Client: What surface does this minibinder cover on phosphoribosyl-ATP diphosphatase?

The target sequence is: MKSLLADVAGFHQVCDLPVLAKPQFVPERAALRSALLAEECQETVDALARGDMEKIADGLADVIYVAIGTALEFGIPLERVWAEVHRSNMAKVDPVTGKVVKRSDGKVLKPEGWTPPDVLGALAVED

The starting binder is: NRLSDRELRAIRRYVRRRLRRLDEEPGFYPSAEARELIREHYEHILRKIRRRRRAQAAARGEVFDEAEDDQ

The two are predicted to dock like this:
């Protein structure tokens, strides 16, 4: 995660694109970042539909690049947010069985004490 | 972060390809407004790449190759 963040931050710096230190919504950037993300996602979806492995790989990298760029432009501490999402997903492993447990209808059952990702907490962390 | 001239030219190539798609595939984009926002963004990147490449040439005591950059 850190090397990808540094790479995209370097690109933003070279191109005079925003890199914010603290979380905030930037209204004048939202429409652009939304349009860029939609463009890369649609290209990747189209590549998946036609089985074009080269374009799938390129599209996935571009989606990640634009997503990180969006986090930088809105001051989102993406490494901390990612850690919470990852923790919550891995916490779905049942400590008794050592596996993710599913109901007969396929719904994932969460162990007792499981908590969802604390995204607001991740955004609020001070330097 | 410093990008080499080779890396800057690679970014330029990529962005130029994306600009061509805006014109060749206008239906790919959800609206004319989205297309114009993306165009402005890509054109901004090209201006910054050109400025950076000029600065690098000047720092080496070289004349910036305008004809190559206009390809």
């Amino acid at each position: 995660m850190k090397s990808l963040l540094a790479d995209v931050a370097g690109f933003h710096q070279v191109c005079d694109l925003p890199v914010l230190a603290k979380p905030q919504f930037v209204p004048e950037r939202a429409a652009l970042r939304s349009a860029l993300l939609a463009e890369e996602c649609q290209e990747t979806v189209d590549a998946l539909a036609r089985g074009d492995m080269e374009k799938i790989a390129d599209g996935l990298a571009d989606v990640i690049y634009v997503a990180i760029g969006t986090a930088l432009e809105f001051g989102i501490p993406l490494e901390r947010v990612w850690a919470e999402v990852h923790r919550s997903n891995m916490a779905k492993v049942d400590p008794v069985t050592g596996k993710v447990v599913k109901r007969s209808d396929g719904k994932v059952l969460k162990p007792e004490g499981w908590t969802p990702p604390d995204v607001l907490g991740a955004l609020a962390v001070e330097d | 972060n410093r990008l080499s001239d080779r890396e800057l030219r690679a970014i330029r190539r990529y962005v130029r390809r994306r600009l061509r798609r805006l014109d060749e595939e206008p239906g790919f984009y959800p609206s004319a407004e989205a297309r114009e926002l993306i165009r402005e963004h890509y054109e901004h990147i090209l201006r910054k790449i050109r400025r950076r490449r000029r600065a690098q040439a000047a720092a080496r005591g070289e004349v910036f190759d305008e004809a190559e950059d206009d390809q």

Consultant: A mostly helical surface, where hydrophobic patches lie beside a cluster of acidic side chains. The 71-residue binder covers it with two helices and adjoining loops. All structures and binding outcomes here are computed predictions, not measurements. Each mutant is made from and compared with the baseline, the best design so far.

Client: L37K changes the binder's Leu37, which rests against target Ala31 and Leu32 from helix 2. Is binding diminished?

Consultant: Yes, greatly diminished in the prediction. No reliable bound arrangement emerges. Lysine probably brings a charge to a spot that suits a hydrocarbon side chain.

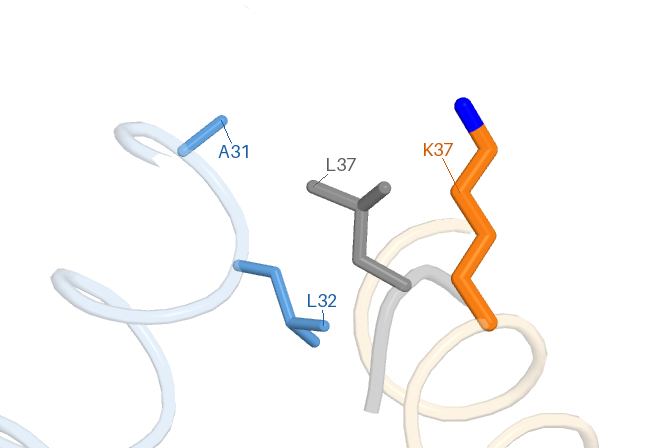
L37K beside target Ala31 and Leu32, with the old side chain gray, the new one orange and target residues blue. The close-ups each come from a single predicted structure, whose polar contacts are dashed; some don't hold up in repeat predictions, and the text doesn't count them.

Client: His44, in binder helix 2, hydrogen-bonds to the backbone of target Cys15. Would H44I be a stronger or a weaker candidate?

Consultant: Much weaker, the prediction suggests. The binder cannot be placed with confidence, plausibly because isoleucine's side chain cannot supply that hydrogen bond.

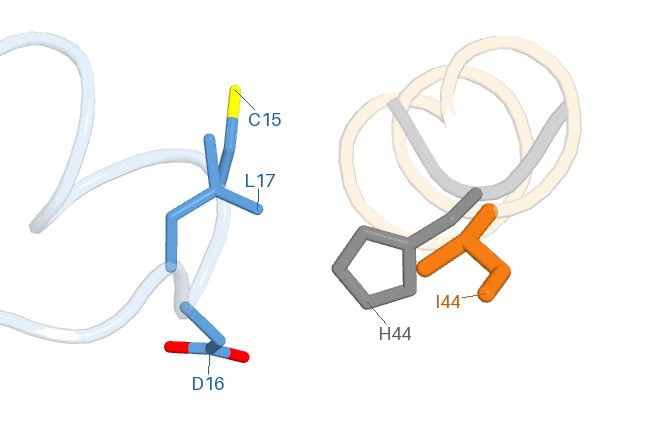
H44I with target Cys15, Asp16 and Leu17.

Client: Arg18, in binder helix 1, forms salt bridges with target Glu39, Glu40, Glu43 and Asp62. Is R18P worse at binding than the baseline?

Consultant: Yes, it is predicted to be far worse, with no dependable placement. Proline removes the positive charge and probably distorts the helix too.

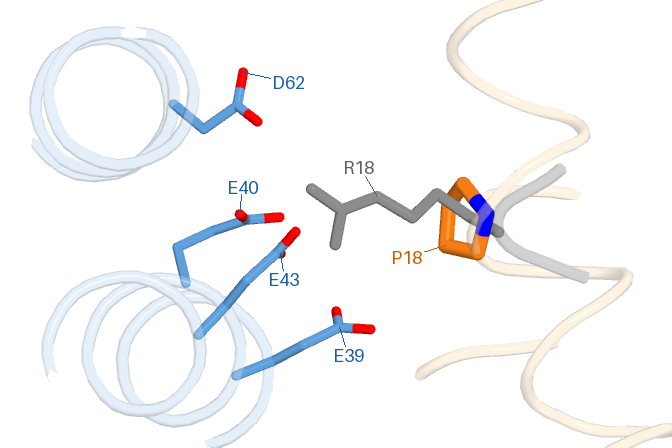
R18P laid onto the earlier design's pose, with target Glu39, Glu40, Glu43 and Asp62.

Client: R18K puts lysine at that same acidic cluster. Is binding diminished in this mutant?

Consultant: No, predicted binding is enhanced, and R18K joins the baseline. Lys18 bridges only to target Glu40 and Glu43, while binder Arg21 now packs against Glu43. The smaller charged group may leave its neighbor room to settle.

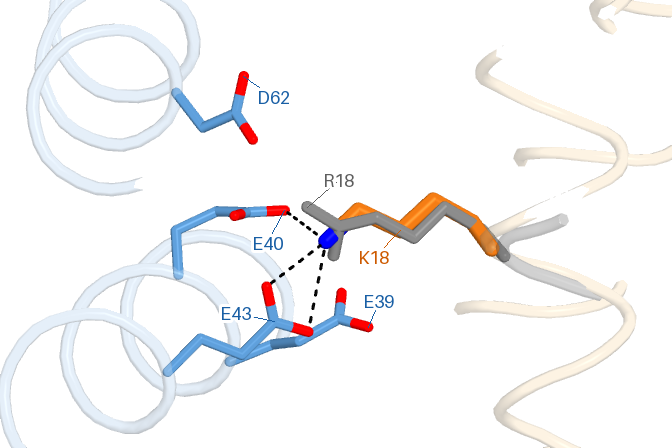
R18K among target Glu39, Glu40, Glu43 and Asp62.

Client: Ile45, in binder helix 2, nestles against target Phe11, Cys15 and Leu17. Would I45Y make a stronger or a weaker candidate?

Consultant: A far weaker one, as modelled. Its position on the target becomes uncertain. Tyrosine is probably too bulky for this hydrophobic spot.

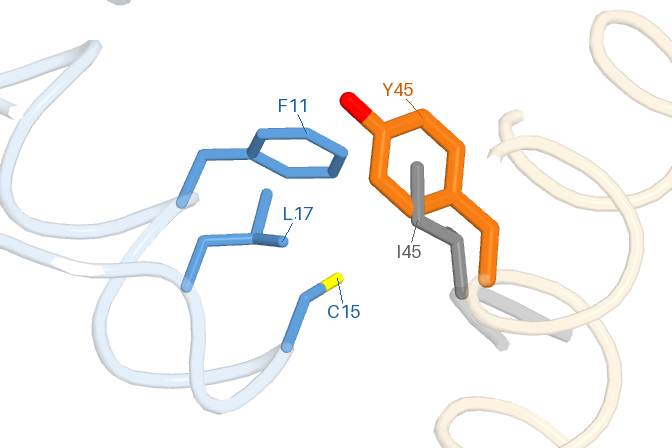
I45Y with target Phe11, Cys15 and Leu17.

Client: Binder Arg21, in helix 1, pairs with target Glu43, and binder Ala34, in helix 2, grazes target Ala35. Is R21T/A34Y worse than the baseline?

Consultant: Yes, far worse by prediction. Tyr34 packs against target Ala35 and binder Lys18 gains a bridge to target Asp62, but Thr21 hardly reaches Glu43. Losing arginine's salt bridge may be the cost, though the two changes cannot be separated.

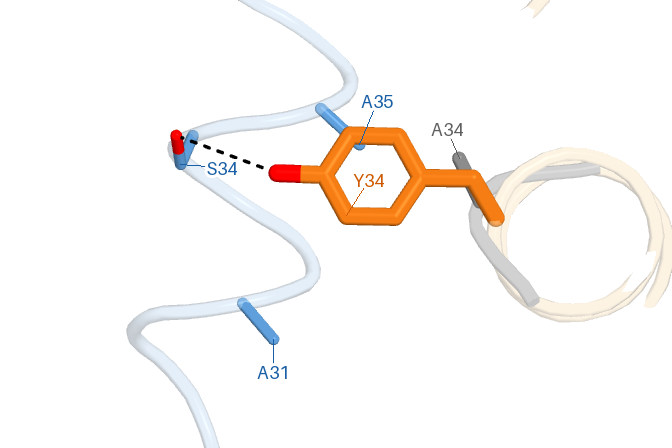
A34Y near target Ala31, Ser34 and Ala35.

Client: The binder's loop residue Phe28 lies across target Glu39, Gln42 and Glu43. Does F28M diminish binding?

Consultant: Yes, computed binding is diminished. Met28 keeps target Gln42 and Glu43 but loses Glu39, although binder Lys18 picks up target Asp62. A flat ring probably covers the carbon portions of these polar side chains better than a flexible chain does.

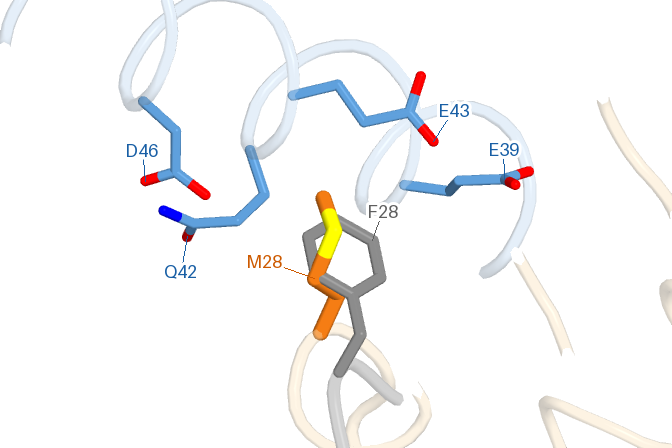
F28M with target Glu39, Gln42, Glu43 and Asp46.

Client: H44E replaces the histidine bonded to the backbone of target Cys15. Is that a stronger or a weaker candidate?

Consultant: Much weaker, by prediction. Glu44 makes no lasting contact. Binder Lys48 gains a bond to that backbone but loses its bridge to target Asp16, and binder Tyr42 loses its bond to target Glu39. Glutamate's negative charge may be unwelcome near Asp16.

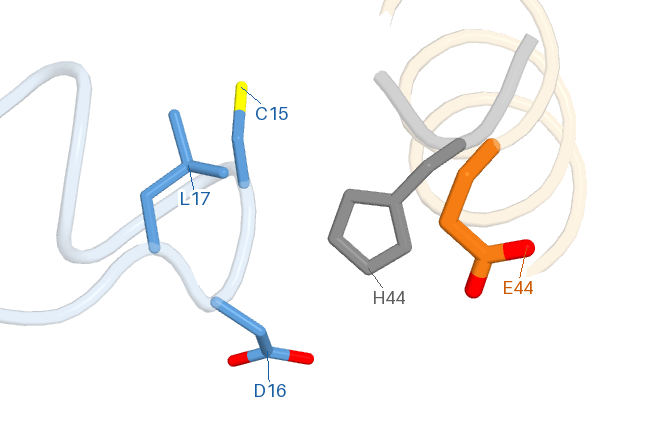
H44E beside target Cys15, Asp16 and Leu17.

Client: Lys48, in binder helix 2, leans on target Cys15 and Asp16 and forms a salt bridge with the latter. Does K48F bind worse than the baseline?

Consultant: Yes, it is expected to. Phe48 keeps the packing without the bridge, and nearby contacts shift: binder His44 gains target Asp16, while binder Ile45 loses target Phe11. Packing alone seems not to replace the charge.

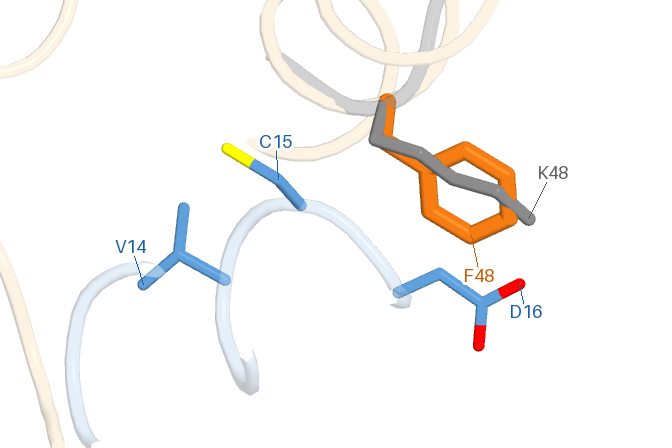
K48F with target Val14, Cys15 and Asp16.

Client: F28T swaps the ring over target Glu39, Gln42 and Glu43 for threonine. Is binding diminished?

Consultant: Yes, it is modelled as diminished. Thr28 has no consistent contact, probably because it is too short. Binder Lys18 again reaches target Asp62 without making up the loss.

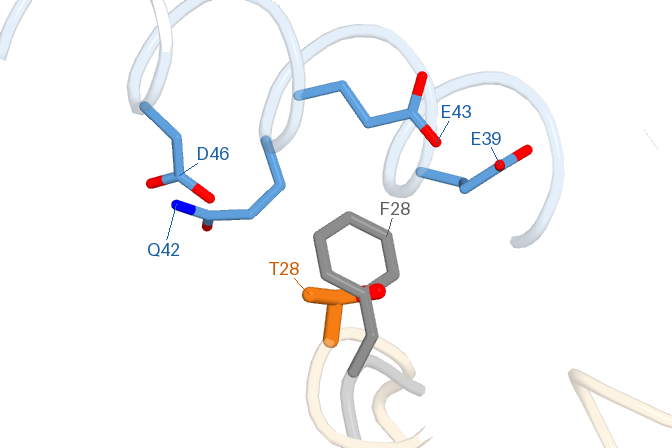
F28T near target Glu39, Gln42, Glu43 and Asp46.

Client: Ile38, in binder helix 2, sits against target Ala35 and Leu36. Would I38T be stronger or weaker?

Consultant: Weaker, the prediction suggests. Thr38 only brushes target Leu32, Ala35, Leu36 and Glu39. A smaller, more polar side chain probably leaves this patch underfilled.

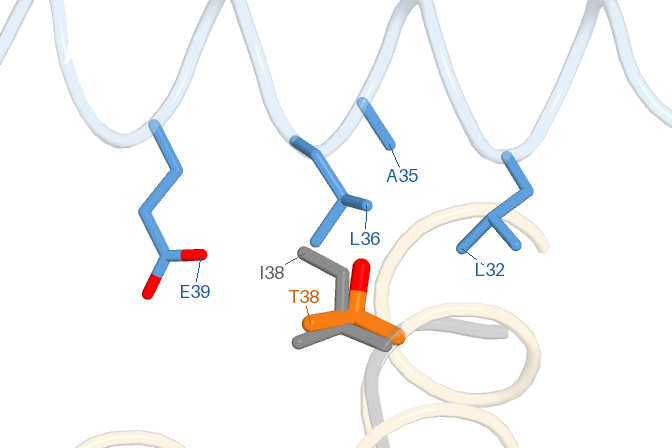
I38T with target Leu32, Ala35, Leu36 and Glu39.

Client: His41, in binder helix 2, is tucked among target Leu17, Leu32 and Leu36. Is H41V worse at binding than the baseline?

Consultant: Yes, it is predicted to be far worse, and no trustworthy complex emerges. Valine is hydrophobic, but may lack the reach and flat shape to span those leucines.

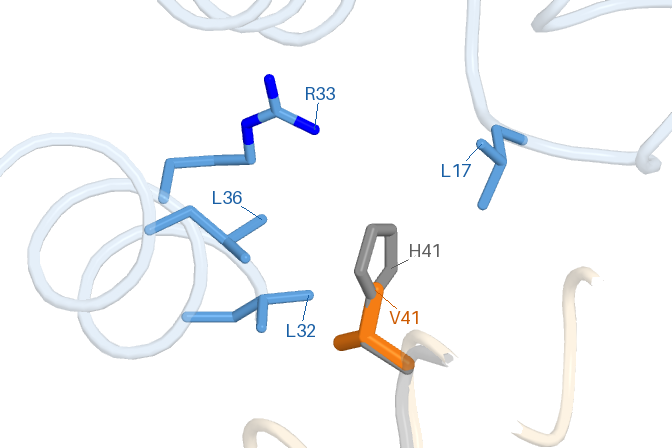
H41V laid onto the earlier design's pose, with target Leu17, Leu32, Arg33 and Leu36.

Client: H41I/R52W changes that histidine along with binder Arg52, which touches target Val14 from farther along helix 2. Is binding diminished?

Consultant: Yes, predicted binding falls sharply. The placement is too uncertain to give contacts. Losing histidine's ring is a reasonable suspect given H41V, but tryptophan could also contribute.

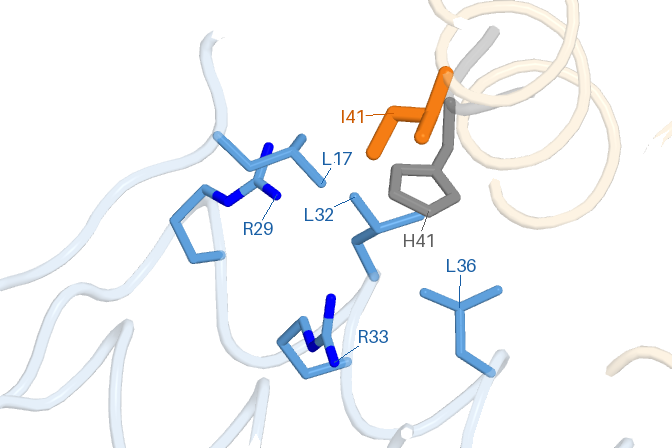
H41I with target Leu17, Arg29, Leu32, Arg33 and Leu36.

Client: In binder helix 2, Tyr42 hydrogen-bonds to target Glu39 and Lys48 pairs with target Asp16. Would Y42R/K48R be stronger or weaker?

Consultant: Neither; it is modelled as about equivalent, so the baseline still carries only R18K. Arg42 bridges to target Glu39 and Glu40, and Arg48 preserves lysine's contacts. Both may be adequate substitutes, or their effects may cancel.

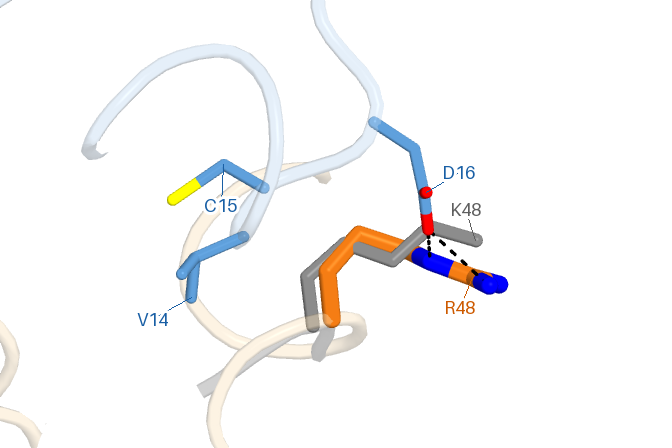
K48R beside target Val14, Cys15 and Asp16.

Client: F28K/Y42W replaces the ring over target Glu39, Gln42 and Glu43, and the tyrosine bonded to Glu39. Is it worse than the baseline?

Consultant: Yes, far worse in the prediction. Lys28 pairs with target Asp46 instead, and Trp42 meets target Leu36 without the hydrogen bond. The new contacts apparently cannot replace the old, though each change's share is unknown.

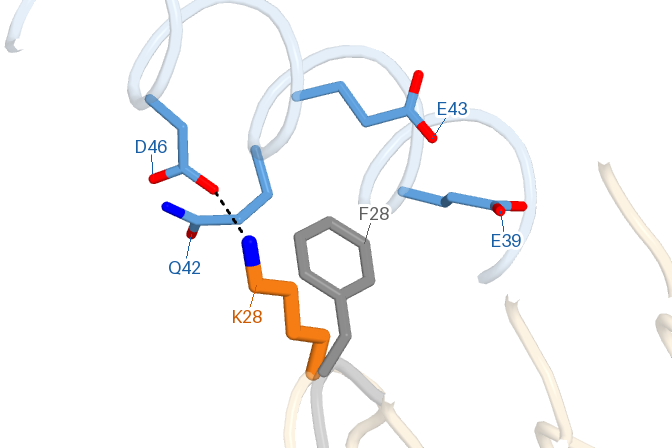
F28K with target Glu39, Gln42, Glu43 and Asp46.

Client: Tyr14, in binder helix 1, hydrogen-bonds to target Glu40 and touches Asp62, while binder Ile45 contacts target Phe11, Cys15 and Leu17. Is binding diminished in Y14H/I45V?

Consultant: No, it is predicted to be enhanced, and both changes enter the baseline. His14 hydrogen-bonds to target Asp62, and Val45 keeps target Phe11 and Cys15. Binder Lys18 gains target Asp62, and binder Tyr42 gains target Leu36. Smaller side chains may seat the helices better, but neither change can be credited alone.

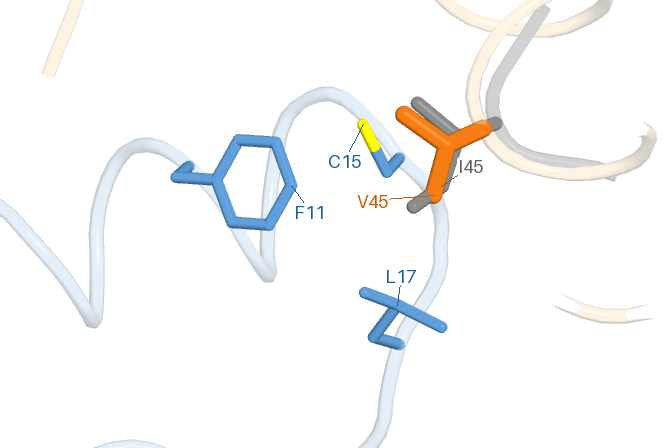
I45V with target Phe11, Cys15 and Leu17.

Client: Binder Ile38 now touches target Ala35, Leu36 and Glu39. Would I38L be a stronger or a weaker candidate?

Consultant: Stronger, as computed, so I38L is carried forward. Leu38 keeps target Ala35 and Leu36, and binder Arg51 gains a bridge to target Asp16. Binder His14 and Lys18 lose their bonds to target Asp62, and binder Phe28 leaves target Glu39. Leucine generally suits helices better, but the contacts do not clearly explain the gain.

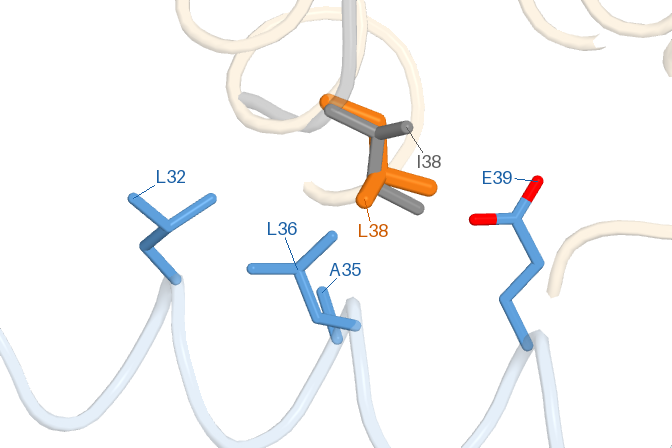
I38L among target Leu32, Ala35, Leu36 and Glu39.

Client: R52A trims the arginine resting on target Val14. Is this mutant worse at binding than the baseline?

Consultant: No, they are predicted to be comparable, and the baseline stays. Ala52 only skims Val14, binder Arg51 loses its bridge, and binder Phe28 regains target Glu39. The long side chain seems dispensable.

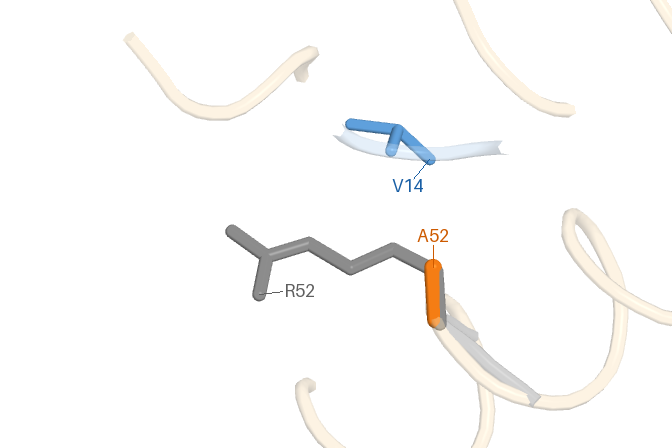
R52A beside target Val14.

Client: Val15, in binder helix 1, has no regular partner on the target. Does V15H diminish binding?

Consultant: No, predicted binding is essentially unchanged, and the baseline stays. His15 meets target Phe11. At target Glu39, binder Phe28 gains packing while binder Tyr42 loses it, and binder Arg51 lets go of target Asp16. The gains and losses may balance.

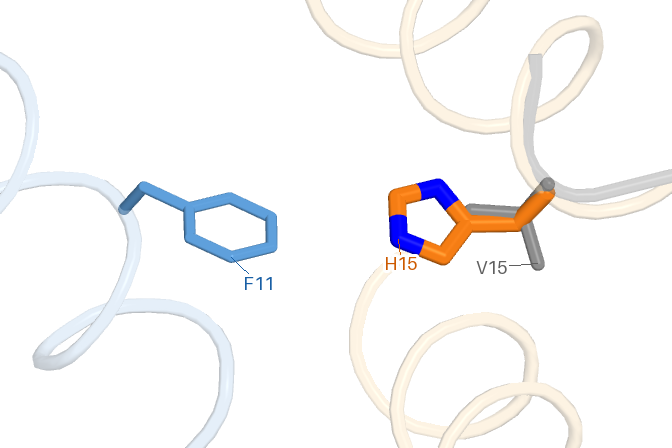
V15H beside target Phe11.

Client: Which design comes out best overall?

Consultant: The one carrying Y14H/R18K/I38L/I45V. It is predicted to bind far better than the start, with a confidently modelled interface.

Its sequence is: NRLSDRELRAIRRHVRRKLRRLDEEPGFYPSAEARELLREHYEHVLRKIRRRRRAQAAARGEVFDEAEDDQ

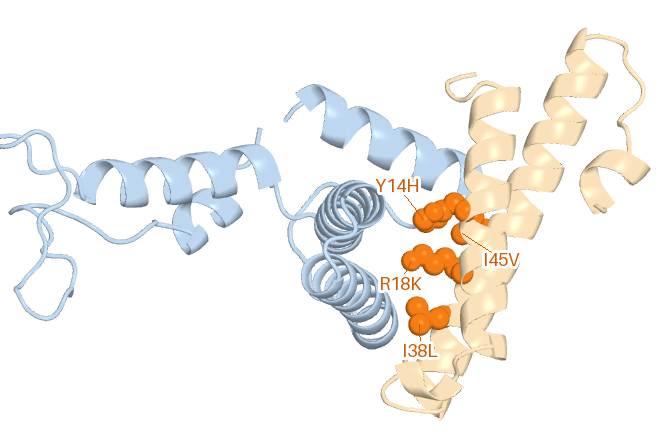
The whole final complex, with the target pale blue, the binder pale orange and the side chains changed by Y14H/R18K/I38L/I45V as orange spheres.

Client: What does this target want from a binder?

Consultant: The predictions favor a closely fitted helix 2 over the hydrophobic patches. That means leucines at binder positions 37 and 38 against target Ala31, Leu32, Ala35 and Leu36, histidine at 41 among the target's leucines, and a compact hydrophobic residue at 45 against target Phe11. Valine there is favored together with binder His14.

Around that core, they favor binder His44 bonding to the backbone of target Cys15, and a positive charge at binder position 48 for target Asp16. At the acidic cluster, they favor binder Lys18, the ring of binder Phe28, a side chain at 42 that can bond to target Glu39, and probably binder Arg21. Binder positions 15 and 52 look more tolerant.

They disfavor proline at binder position 18, lysine at 37, threonine at 38, tyrosine at 45, phenylalanine at 48, and every replacement tried at 28, 41 and 44. Extra salt bridges are no guarantee of better predicted binding: the one from binder Lys18 to target Asp62 appears in better and worse mutants alike.